# An antibody Fv against a Prevotella leucine-rich repeat protein

The surface this antibody covered on its target, a leucine-rich repeat protein from Prevotella sp., ran from a helix near the N-terminus, across a short strand, to a group of neighboring loops. Every structure and outcome described here was computed, so each statement about binding is a prediction and not a measurement.

Target sequence: MNTSLTEEEKQIILQAESNRVSGGIYSEDGHRLLKVLGHQEHFEVKYGVTTICDGALGYHAYLRDVVLPTSVVNVGKCAFVHCPQLYKVEMQGVKYIGDMSFALCKSLTESSCQRLWKQSTTVPLLAADKYSKSH

Starting Fv: VH: QVQLVQSGAEVKKPGSSVKVSCKASGYTFTNYDINWVRQAPGQGLEWMGRVYPPSGSTDYAEKFKKRVTITADKSTSTAYMELSSLRSEDTAVYYCARYNLALDYFDYWGQGTLVTVSS VL: EIVLTQSPDFQSVTPKEKVTITCSANSALFQVYWYQQKPDQSPKLWVHGDNSLASGVPSRFSGSGSGTDFTLTINSLEAEDAATYYCHHHMNVRGTFGGGTKVEIK

Here is the predicted structure of the unmutated complex.
């Protein structure tokens, strides 16, 4: 599954009304979260989403927790990069976490990342590898 | 045919305020943020802030937060940047720019407005 | 607050020589964009965040880097490349520019 935005998906974001102060921008079929705008403290990803695209939730200064439905399988590169207050991510269905996805999430603990692996019983998580790559 | 046309050059005294306009045409004004960027003579680009026209929501760079007000008038498709308590170091060209949400860059720029602050 | 530091501030380079411009961030970033600005003109997008070139940009330009360190390279400088180059980060609703690198023909 490709986590990078397609040219068509870039057009979807371009055409989306920028008045979505706290909203997610999704692909037309609803399976991909393309980008999240606003200053929300809590965000719930729509049911049916399978993929969090590269960078989709990056740089959210006030984001504290995120709920991913169990349909989410792929988390893209840098998907949550630089979310300093993020302390909780529910990701029970996730099988792949891209490079630097949680880089600079200062409020996440090592046990939070390893718990994601244990909640995903069929896929090894690379949370420790993500932290070592940030070295 | 997207265009951003800014108001003309201004000469101001220290301590006064300036308000620069940016009239947008060729696209749906309420679909895009308008950002303000300035450039002092011989210096680099400096992001000041942005406005989202439908709600009037703003974000300002910390350096300008106490002195800048950025607004939008949906009925005239015009954004404004007002800078108060002017000093000589505020002498600069002020640009408005439209933010391209899909590609995360400024795709259209106004022509720039020179503001000169002198005694 | 994200700060971008460009280096060098200024280069005078012999034609056909390689130019290297660096942009360092105080925090890891997803991507940066590069703008070219010539005197008395508005900036123009030059290199996208995915390092693809903007329309009309010659293939002698390339962008690279990840994390905190990003580079714009001109592999063989042409006269028309004399300009000031800025790195820029804008994600969500906030942005910042590097201090700029002025490139001149020696």
């Amino acid at each position: 599954m490709n986590t990078s935005l397609t040219e068509e998906e870039k057009q979807i974001i371009l055409q989306a009304e920028s008045n979505r102060v706290s909203g997610g921008i999704y692909s037309e079929d609803g399976h991909r979260l393309l980008k999240v705008l606003g200053h929300q403290e809590h965000f719930e990803v729509k049911y049916g989403v399978t993929t969090i695209c590269d960078g989709a939730l990056g740089y959210h200064a006030y984001l504290r927790d995120v709920v991913l439905p169990t349909s989410v399988v792929n988390v893209g590169k840098c998907a949550f990069v630089h979310c300093p207050q993020l302390y909780k991510v529910e990701m029970q269905g996730v099988k792949y976490i891209g490079d630097m996805s949680f880089a600079l999430c200062k409020s996440l603990t090592e046990s939070s990342c390893q718990r994601l692996w244990k909640q995903s019983t069929t896929v090894p998580l690379l949370a420790a590898d993500k932290y070592s790559k940030s070295h | 045919q997207v265009q951003l046309v800014q108001s003309g050059a201004e000469v101001k005294k220290p301590g006064s305020s300036v308000k620069v306009s940016c009239k947008a045409s060729g696209y749906t004004f309420t679909n895009y943020d308008i950002n303000w960027v300035r450039q002092a003579p011989g210096q680099g680009l400096e992001w000041m802030g942005r406005v989202y026209p439908p709600s009037g929501s703003t974000d300002y760079a910390e350096k300008f937060k106490k002195r800048v007000t950025i607004t939008a008038d949906k009925s005239t498709s015009t954004a404004y940047m007002e800078l108060s308590s002017l000093r000589s170091e505020d002498t600069a060209v002020y640009y408005c720019a439209r933010y391209n949400l899909a590609l995360d860059y400024f795709d259209y720029w106004g022509q720039g407005t020179l503001v000169t602050v002198s005694s | 607050e994200i700060v971008l530091t460009q280096s060098p501030d200024f280069q005078s380079v012999t034609p056909k020589e390689k130019v290297t411009i660096t942009c360092s961030a105080n925090s890891a970033l997803f991507q940066v964009y590069w703008y070219q600005q010539k005197p008395d003109q508005s900036p123009k997008l030059w290199v996208h965040g995915d390092n693809s070139l903007a329309s009309g940009v010659p293939s002698r330009f390339s962008g690279s880097g990840s994390g905190t360190d990003f580079t714009l390279t001109i592999n063989s400088l042409e006269a028309e490349d004399a300009a000031t180059y800025y790195c820029h980060h804008h994600m969500n609703v906030r942005g910042t520019f590097g201090g700029g690198t002025k490139v001149e023909i020696k």

Antibody residues carry H: or L: for the heavy or light chain, and target residues have no prefix. Numbering is sequential along each chain.

At the start, H:A102 rested against I13 and L14 of the helix, H:L101 lay against L37, and salt bridges joined H:D104 to K35 and L:D50 to K10. Over the loops, L:F30 covered D54, G55 and C78, with a backbone hydrogen bond to Y59. L:H89 and L:M91 also met Y59, and L:N92 hydrogen-bonded to H60. Each design was built from, and compared with, the best one so far, called the incumbent.

## CDR-H3 on the helix, CDR-L1 on the loops

Design 1 made the change H:N100Q, which gave a predicted gain and was kept. The asparagine had only grazed L14, whereas glutamine, longer by a methylene, settled against it. The backbone of H:A102 gained a hydrogen bond to E17, while L:N92 lost its bond to H60. The extra reach probably seated CDR-H3 better on the helix.

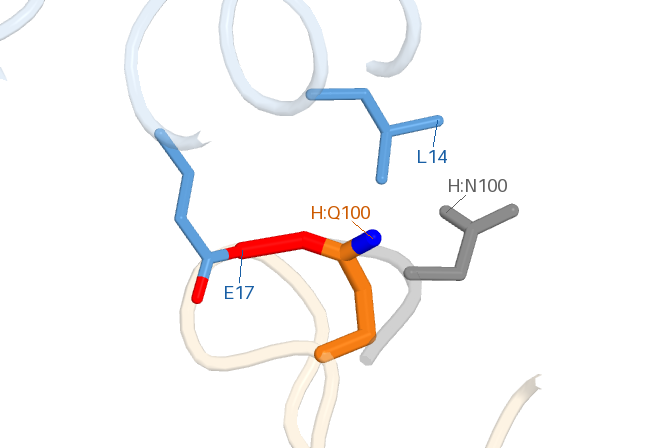
H:N100Q is shown with the old side chain in gray, the new one in orange, and target residues L14 and E17 in blue. Here and below, any dashes link polar atoms that lie close in one sampled model; the text goes by what most predictions agree on, which may be fewer bonds.

Design 2 combined H:L103W with L:F30Y and was far inferior by the score, so both were dropped. H:L103 had lain against K10 and L14, and L:F30 against D54, G55 and C78. The variant could not be placed reliably on the target. Added bulk at either site may have spoiled the fit, but neither change could be blamed individually.

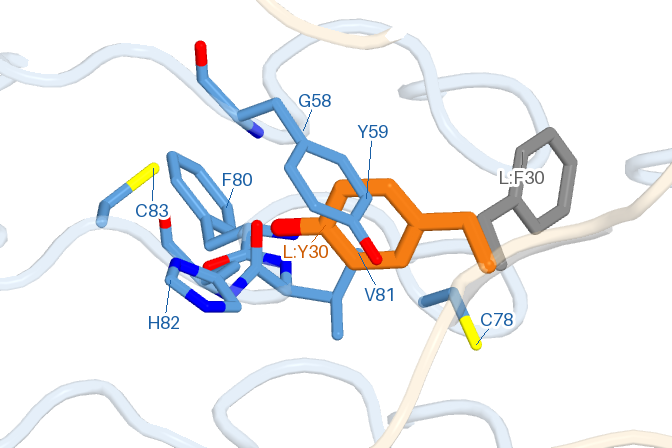
L:F30Y is overlaid on the incumbent's pose, near target residues including Y59, C78, V81 and H82.

Design 3 introduced L:L29F, which was predicted to be very harmful and was discarded. The leucine had made only glancing contact with Y59 and M100, and the variant yielded no trustworthy pose. Such light contacts did not explain the loss, although a larger ring might have distorted CDR-L1.

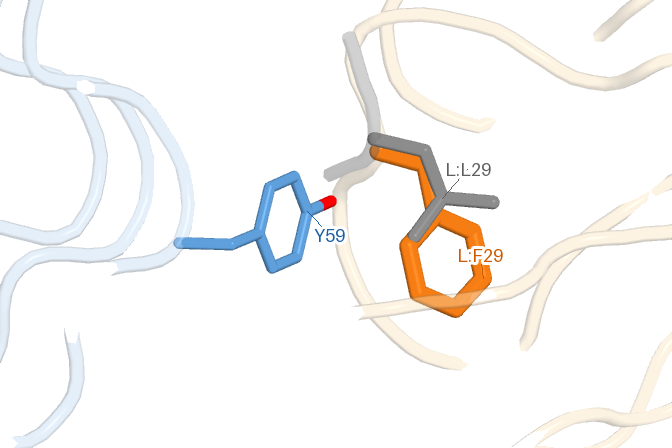
L:L29F is overlaid on the incumbent's pose beside target residue Y59.

## The loops from L37 to L104

Design 4 paired H:P54Q with L:A28P, was computed to be favorable, and became the incumbent. Neither H:P54 nor H:Q54 held a lasting contact with the target. L:A28 had brushed M100 and L104, while the proline nestled against L104 and Y131 and made a backbone hydrogen bond to H82. Elsewhere, H:Y52 gained packing and a hydrogen bond with R20, and L:F30 closed onto Y59. Proline may have stiffened CDR-L1 and added nonpolar surface, though its effect was never isolated.

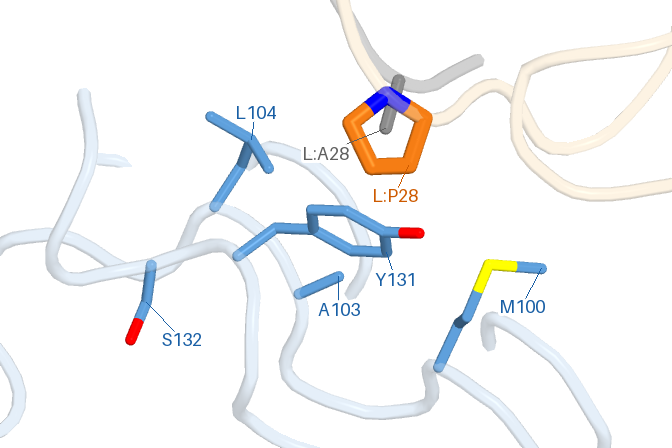
L:A28P is shown with target residues M100, A103, L104, Y131 and S132.

Design 5, carrying H:L101M, was superior by the score and took over as incumbent. By then the leucine had engaged the target through backbone hydrogen bonds to E17 and K35. Methionine kept the E17 bond and laid its side chain against L37 and G38, and H:Y32 gained a hydrogen bond to the S18 backbone. The fit of a flexible, unbranched side chain apparently outweighed losing the H:Y52 contacts with R20 and the backbone bonds from H:101 and H:A102 to K35.

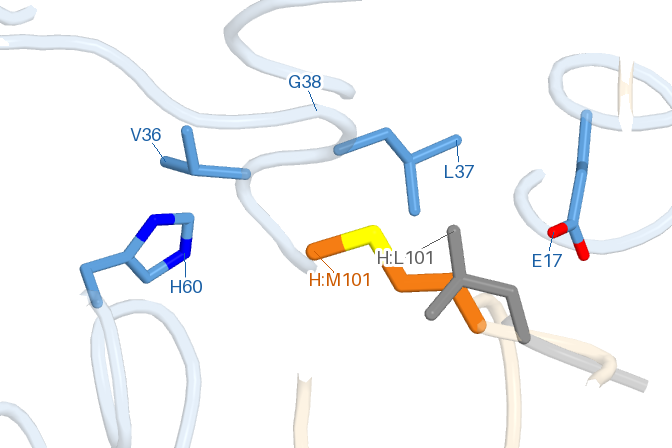
H:L101M is shown among target residues E17, V36, L37, G38 and H60.

Design 6 tried L:F30R, a predicted loss that left the incumbent in place. Arginine still covered D54, G55 and C78, but it traded the backbone hydrogen bond to Y59 for a bond to the D54 backbone and put a positive charge near K35. CDR-H2 picked up contacts with H39 and Y62, while H:N31 lost its bond to S18. Repulsion from K35 may have added to the cost of removing the ring.

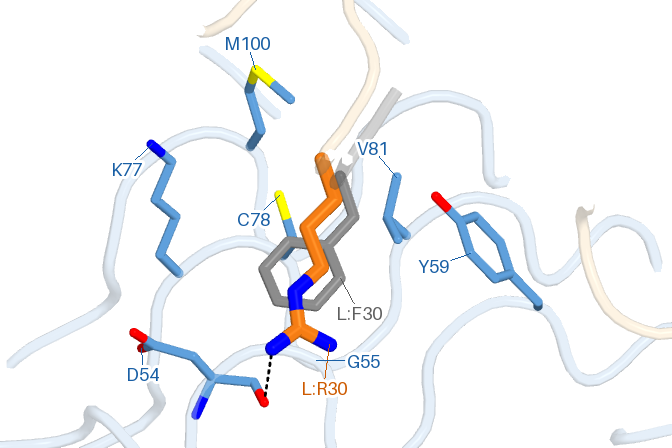
L:F30R is shown with target residues including D54, G55, Y59 and C78.

## CDR-H3 beside L14 and E17

Design 7 restored asparagine with H:Q100N and was computed to be unfavorable, so glutamine stayed. The shorter side chain left L14 and only skimmed E17. The hydrogen bonds from H:N31 and H:Y32 to the S18 backbone disappeared, as did the one from the H:M101 backbone to E17. This agreed with design 1 and suggested that glutamine helped position CDR-H1 as well.

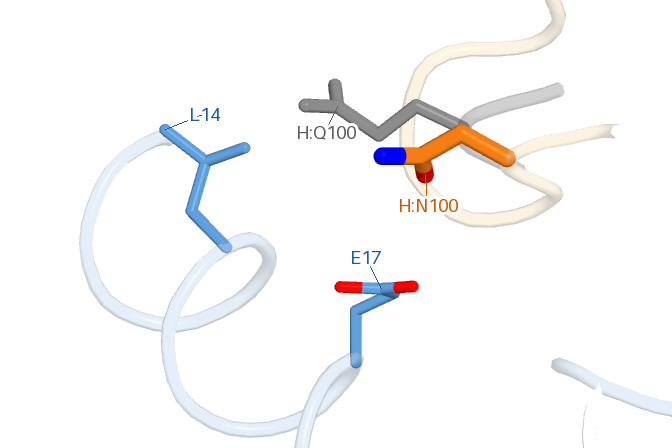
H:Q100N is shown beside target residues L14 and E17.

In design 8, H:Q100D brought a large predicted loss and was rejected. Aspartate gave up L14 and sat against E17, placing like charges together. The same bonds to S18 and E17 vanished as with asparagine, though H:A102 gained contact with L37. Since aspartate and asparagine are similar in size, charge repulsion was the likely reason for the steeper drop.

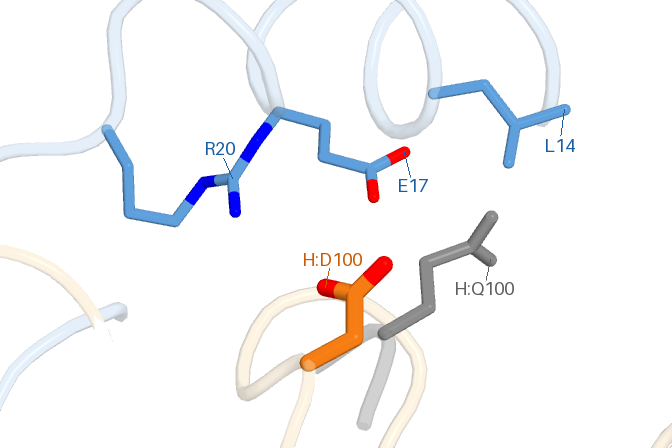
H:Q100D is shown with target residues L14, E17 and R20.

Design 9 made the change H:Y99R and was far inferior to the incumbent by the score. The tyrosine had scarcely reached E17, and no dependable arrangement of the complex emerged with arginine. Target contacts offered little explanation; the ring may instead have supported the base of CDR-H3.

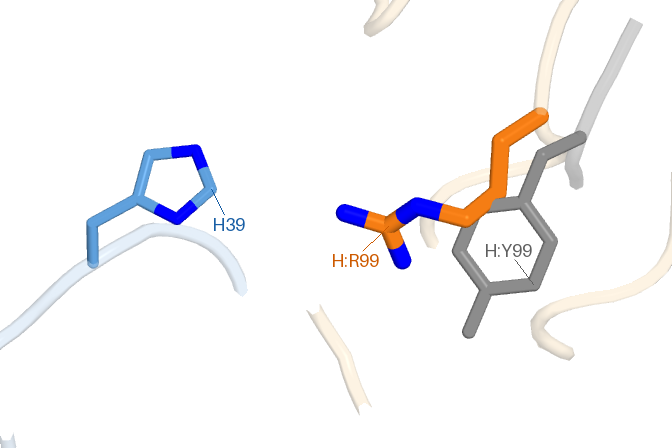
H:Y99R is shown with target residue H39.

Design 10 joined H:Q100Y with H:L103T, a pair predicted to be very harmful and not kept. Tyrosine replaced glutamine's packing against L14 with a hydrogen bond to that residue's backbone and leaned on E17. Threonine retained only a faint touch of L14, where leucine had covered both K10 and L14. CDR-H1 lost its bonds to S18 and its packing with R20, while H:Y52 reached H39. Either change could have loosened the fit around L14.

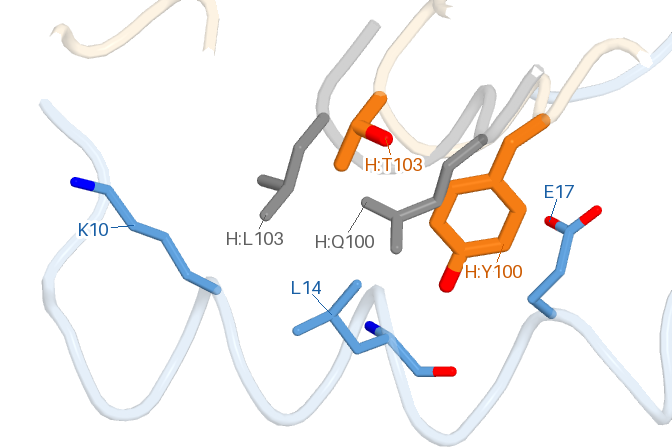
H:Q100Y and H:L103T are shown with target residues K10, L14 and E17.

## CDR-H1 at the end of the helix

Design 11 carried H:Y32V, was computed to be strongly unfavorable, and was set aside. Tyrosine had lain across E17 and S18 and hydrogen-bonded to the S18 backbone, whereas valine made no persistent contact. H:N31 also let go of S18 and R20, and H:L103 of K10. New heavy-chain contacts with H39 and Y62 did not compensate. Valine was probably too short to hold this end of the helix.

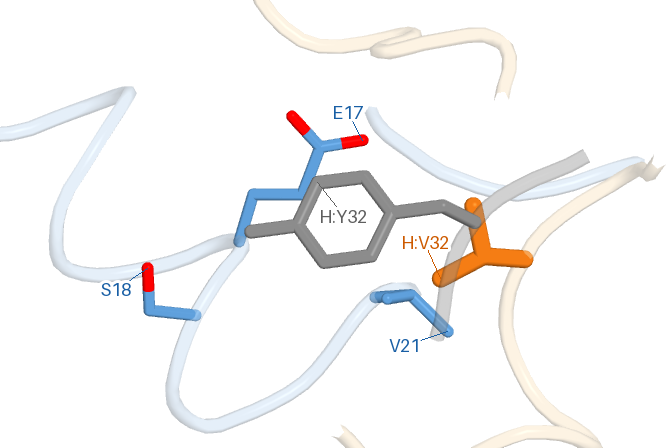
H:Y32V is shown near target residues E17, S18 and V21.

Design 12 combined H:N31T and H:A102V for a large predicted loss, and neither was retained. Threonine lacked the asparagine's bond to the S18 backbone and its contact with R20. Valine still met I13, L14 and E17, but without alanine's backbone bond to E17. H:Y32 lost its S18 bond too, and H:Q100 came off L14. Valine may have wedged the loop away from the helix, but the threonine could equally have been responsible.

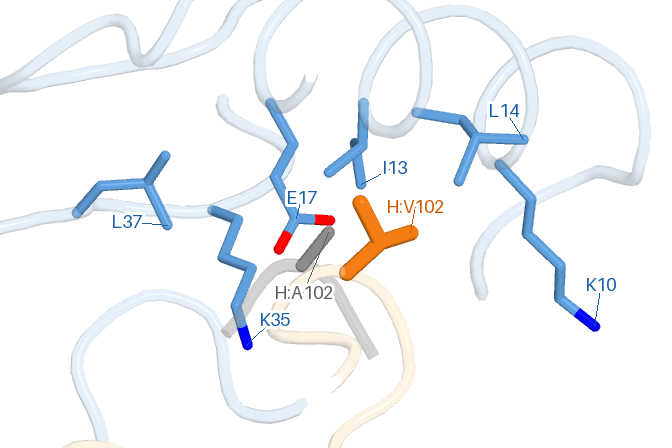
H:A102V is shown among target residues including I13, L14, E17 and L37.

## The Y59 loop and the helix face

Design 13 made the changes H:D59N and L:N92R, which together were predicted to be helpful and were carried forward. H:D59 had only brushed Y62, and its replacement had no stable contact. L:N92 had rested on Y59 and bonded to its backbone. Arginine reached further, hydrogen-bonding to the backbones of V36, G38 and G58 and to H60, while lying along Y59 and H60. H:M101 lost contact with G38. A guanidinium group suits exposed backbone carbonyls, which plausibly offset its closeness to K35, although the changes were not tested separately.

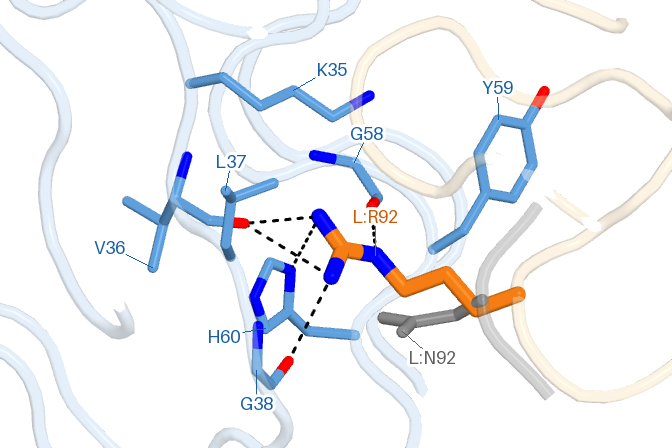
L:N92R is shown with target residues including K35, V36, G38, G58, Y59 and H60.

Design 14 introduced H:L103Y and was inferior by the score, so leucine remained. Tyrosine met K10 and L14 just as leucine had, leaving no local explanation. Further away, the hydrogen bonds from H:T30 to R20 and from L:H89 to Y59 were lost, along with H:Y32's packing against S18. The larger ring may have shifted the Fv on the target.

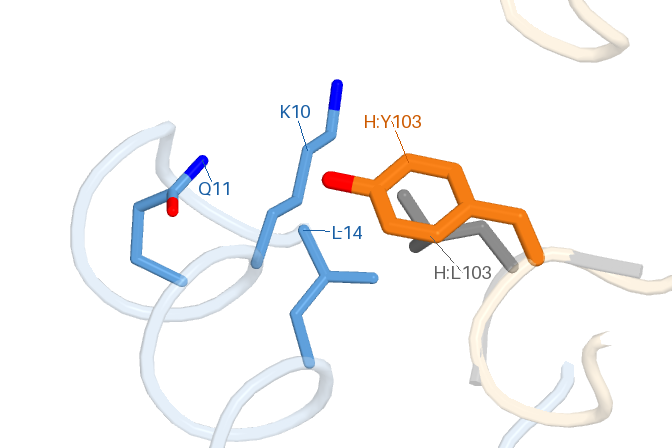
H:L103Y is shown beside target residues K10, Q11 and L14.

With H:Y32F, design 15 showed a predicted loss and was not adopted. Phenylalanine stayed against E17 but lost both the packing and the hydrogen bond at S18, and L:H89 lost its bond to Y59. The penalty was smaller than valine's had been on an earlier incumbent, suggesting that ring and hydroxyl each contributed.

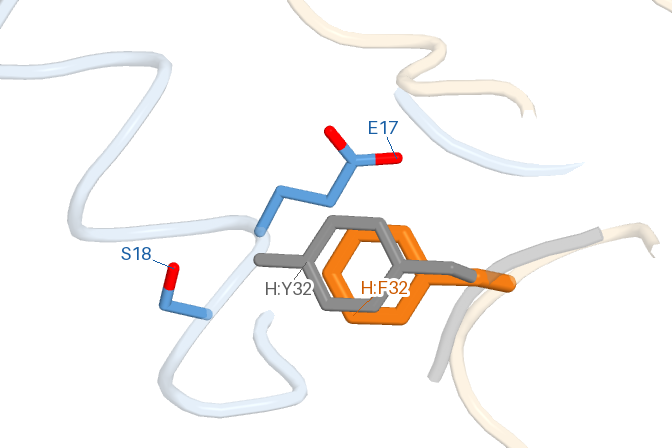
H:Y32F is shown with target residues E17 and S18.

Design 16 tried L:F30K, which was computed to be strongly unfavorable and was dropped. Lysine kept G55, C78 and the backbone bond to Y59, but lost the ring's packing against D54 and Y59. H:T30 lost its bond to R20, while H:N31 bonded to the E17 backbone and the H:M101 backbone to K35. As with arginine, a flexible cation seemed a poor substitute for a flat nonpolar ring, despite the acidic D54 nearby.

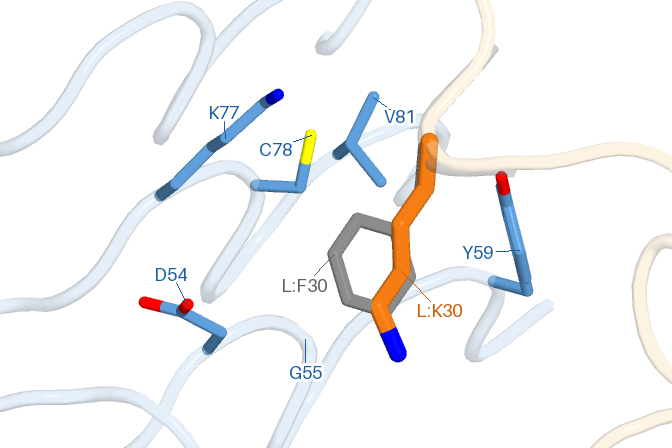
L:F30K is shown with target residues D54, G55, Y59, K77, C78 and V81.

## What this surface wants from a binder

Design 13 was the best overall and far superior to the start by the score. It carried H:P54Q, H:D59N, H:N100Q, H:L101M, L:A28P and L:N92R, and its interface was predicted with confidence.

Final Fv: VH: QVQLVQSGAEVKKPGSSVKVSCKASGYTFTNYDINWVRQAPGQGLEWMGRVYPQSGSTNYAEKFKKRVTITADKSTSTAYMELSSLRSEDTAVYYCARYQMALDYFDYWGQGTLVTVSS VL: EIVLTQSPDFQSVTPKEKVTITCSANSPLFQVYWYQQKPDQSPKLWVHGDNSLASGVPSRFSGSGSGTDFTLTINSLEAEDAATYYCHHHMRVRGTFGGGTKVEIK

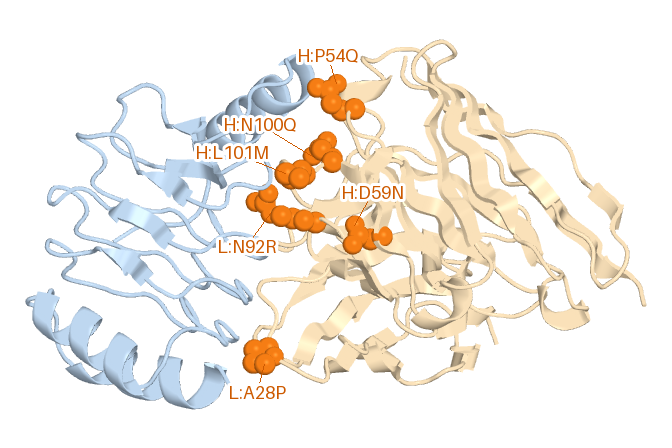
The whole final complex is shown with the target in pale blue, the binder in pale orange, and side chains that differ from the start as orange spheres.

Along the helix, the predictions favored glutamine at H:100 against L14, methionine at H:101 reaching L37, and leucine at H:103 over K10 and L14. The small H:A102 sat close enough to share backbone bonding to E17 with H:M101. At the helix end, they favored tyrosine at H:32, hydroxyl included, with the polar H:T30 and H:N31 engaging R20. The acidic H:D104 and L:D50 paired with K35 and K10, though neither was varied and L:D50 also lay near the like-charged E7.

Over the loops, the predictions favored phenylalanine at L:30, which surrounded Y59 together with L:H89, L:M91 and L:R92. A long hydrogen-bond donor at L:92 and proline at L:28 both looked useful, although each arrived with a second change.

They disfavored a shorter or acidic side chain at H:100, positive charge at L:30 or H:99, and aromatic bulk at L:29 or H:103. New contacts with H39 or Y62 appeared in several inferior designs; the predictions preferred a binder that held the helix and the Y59 loop together.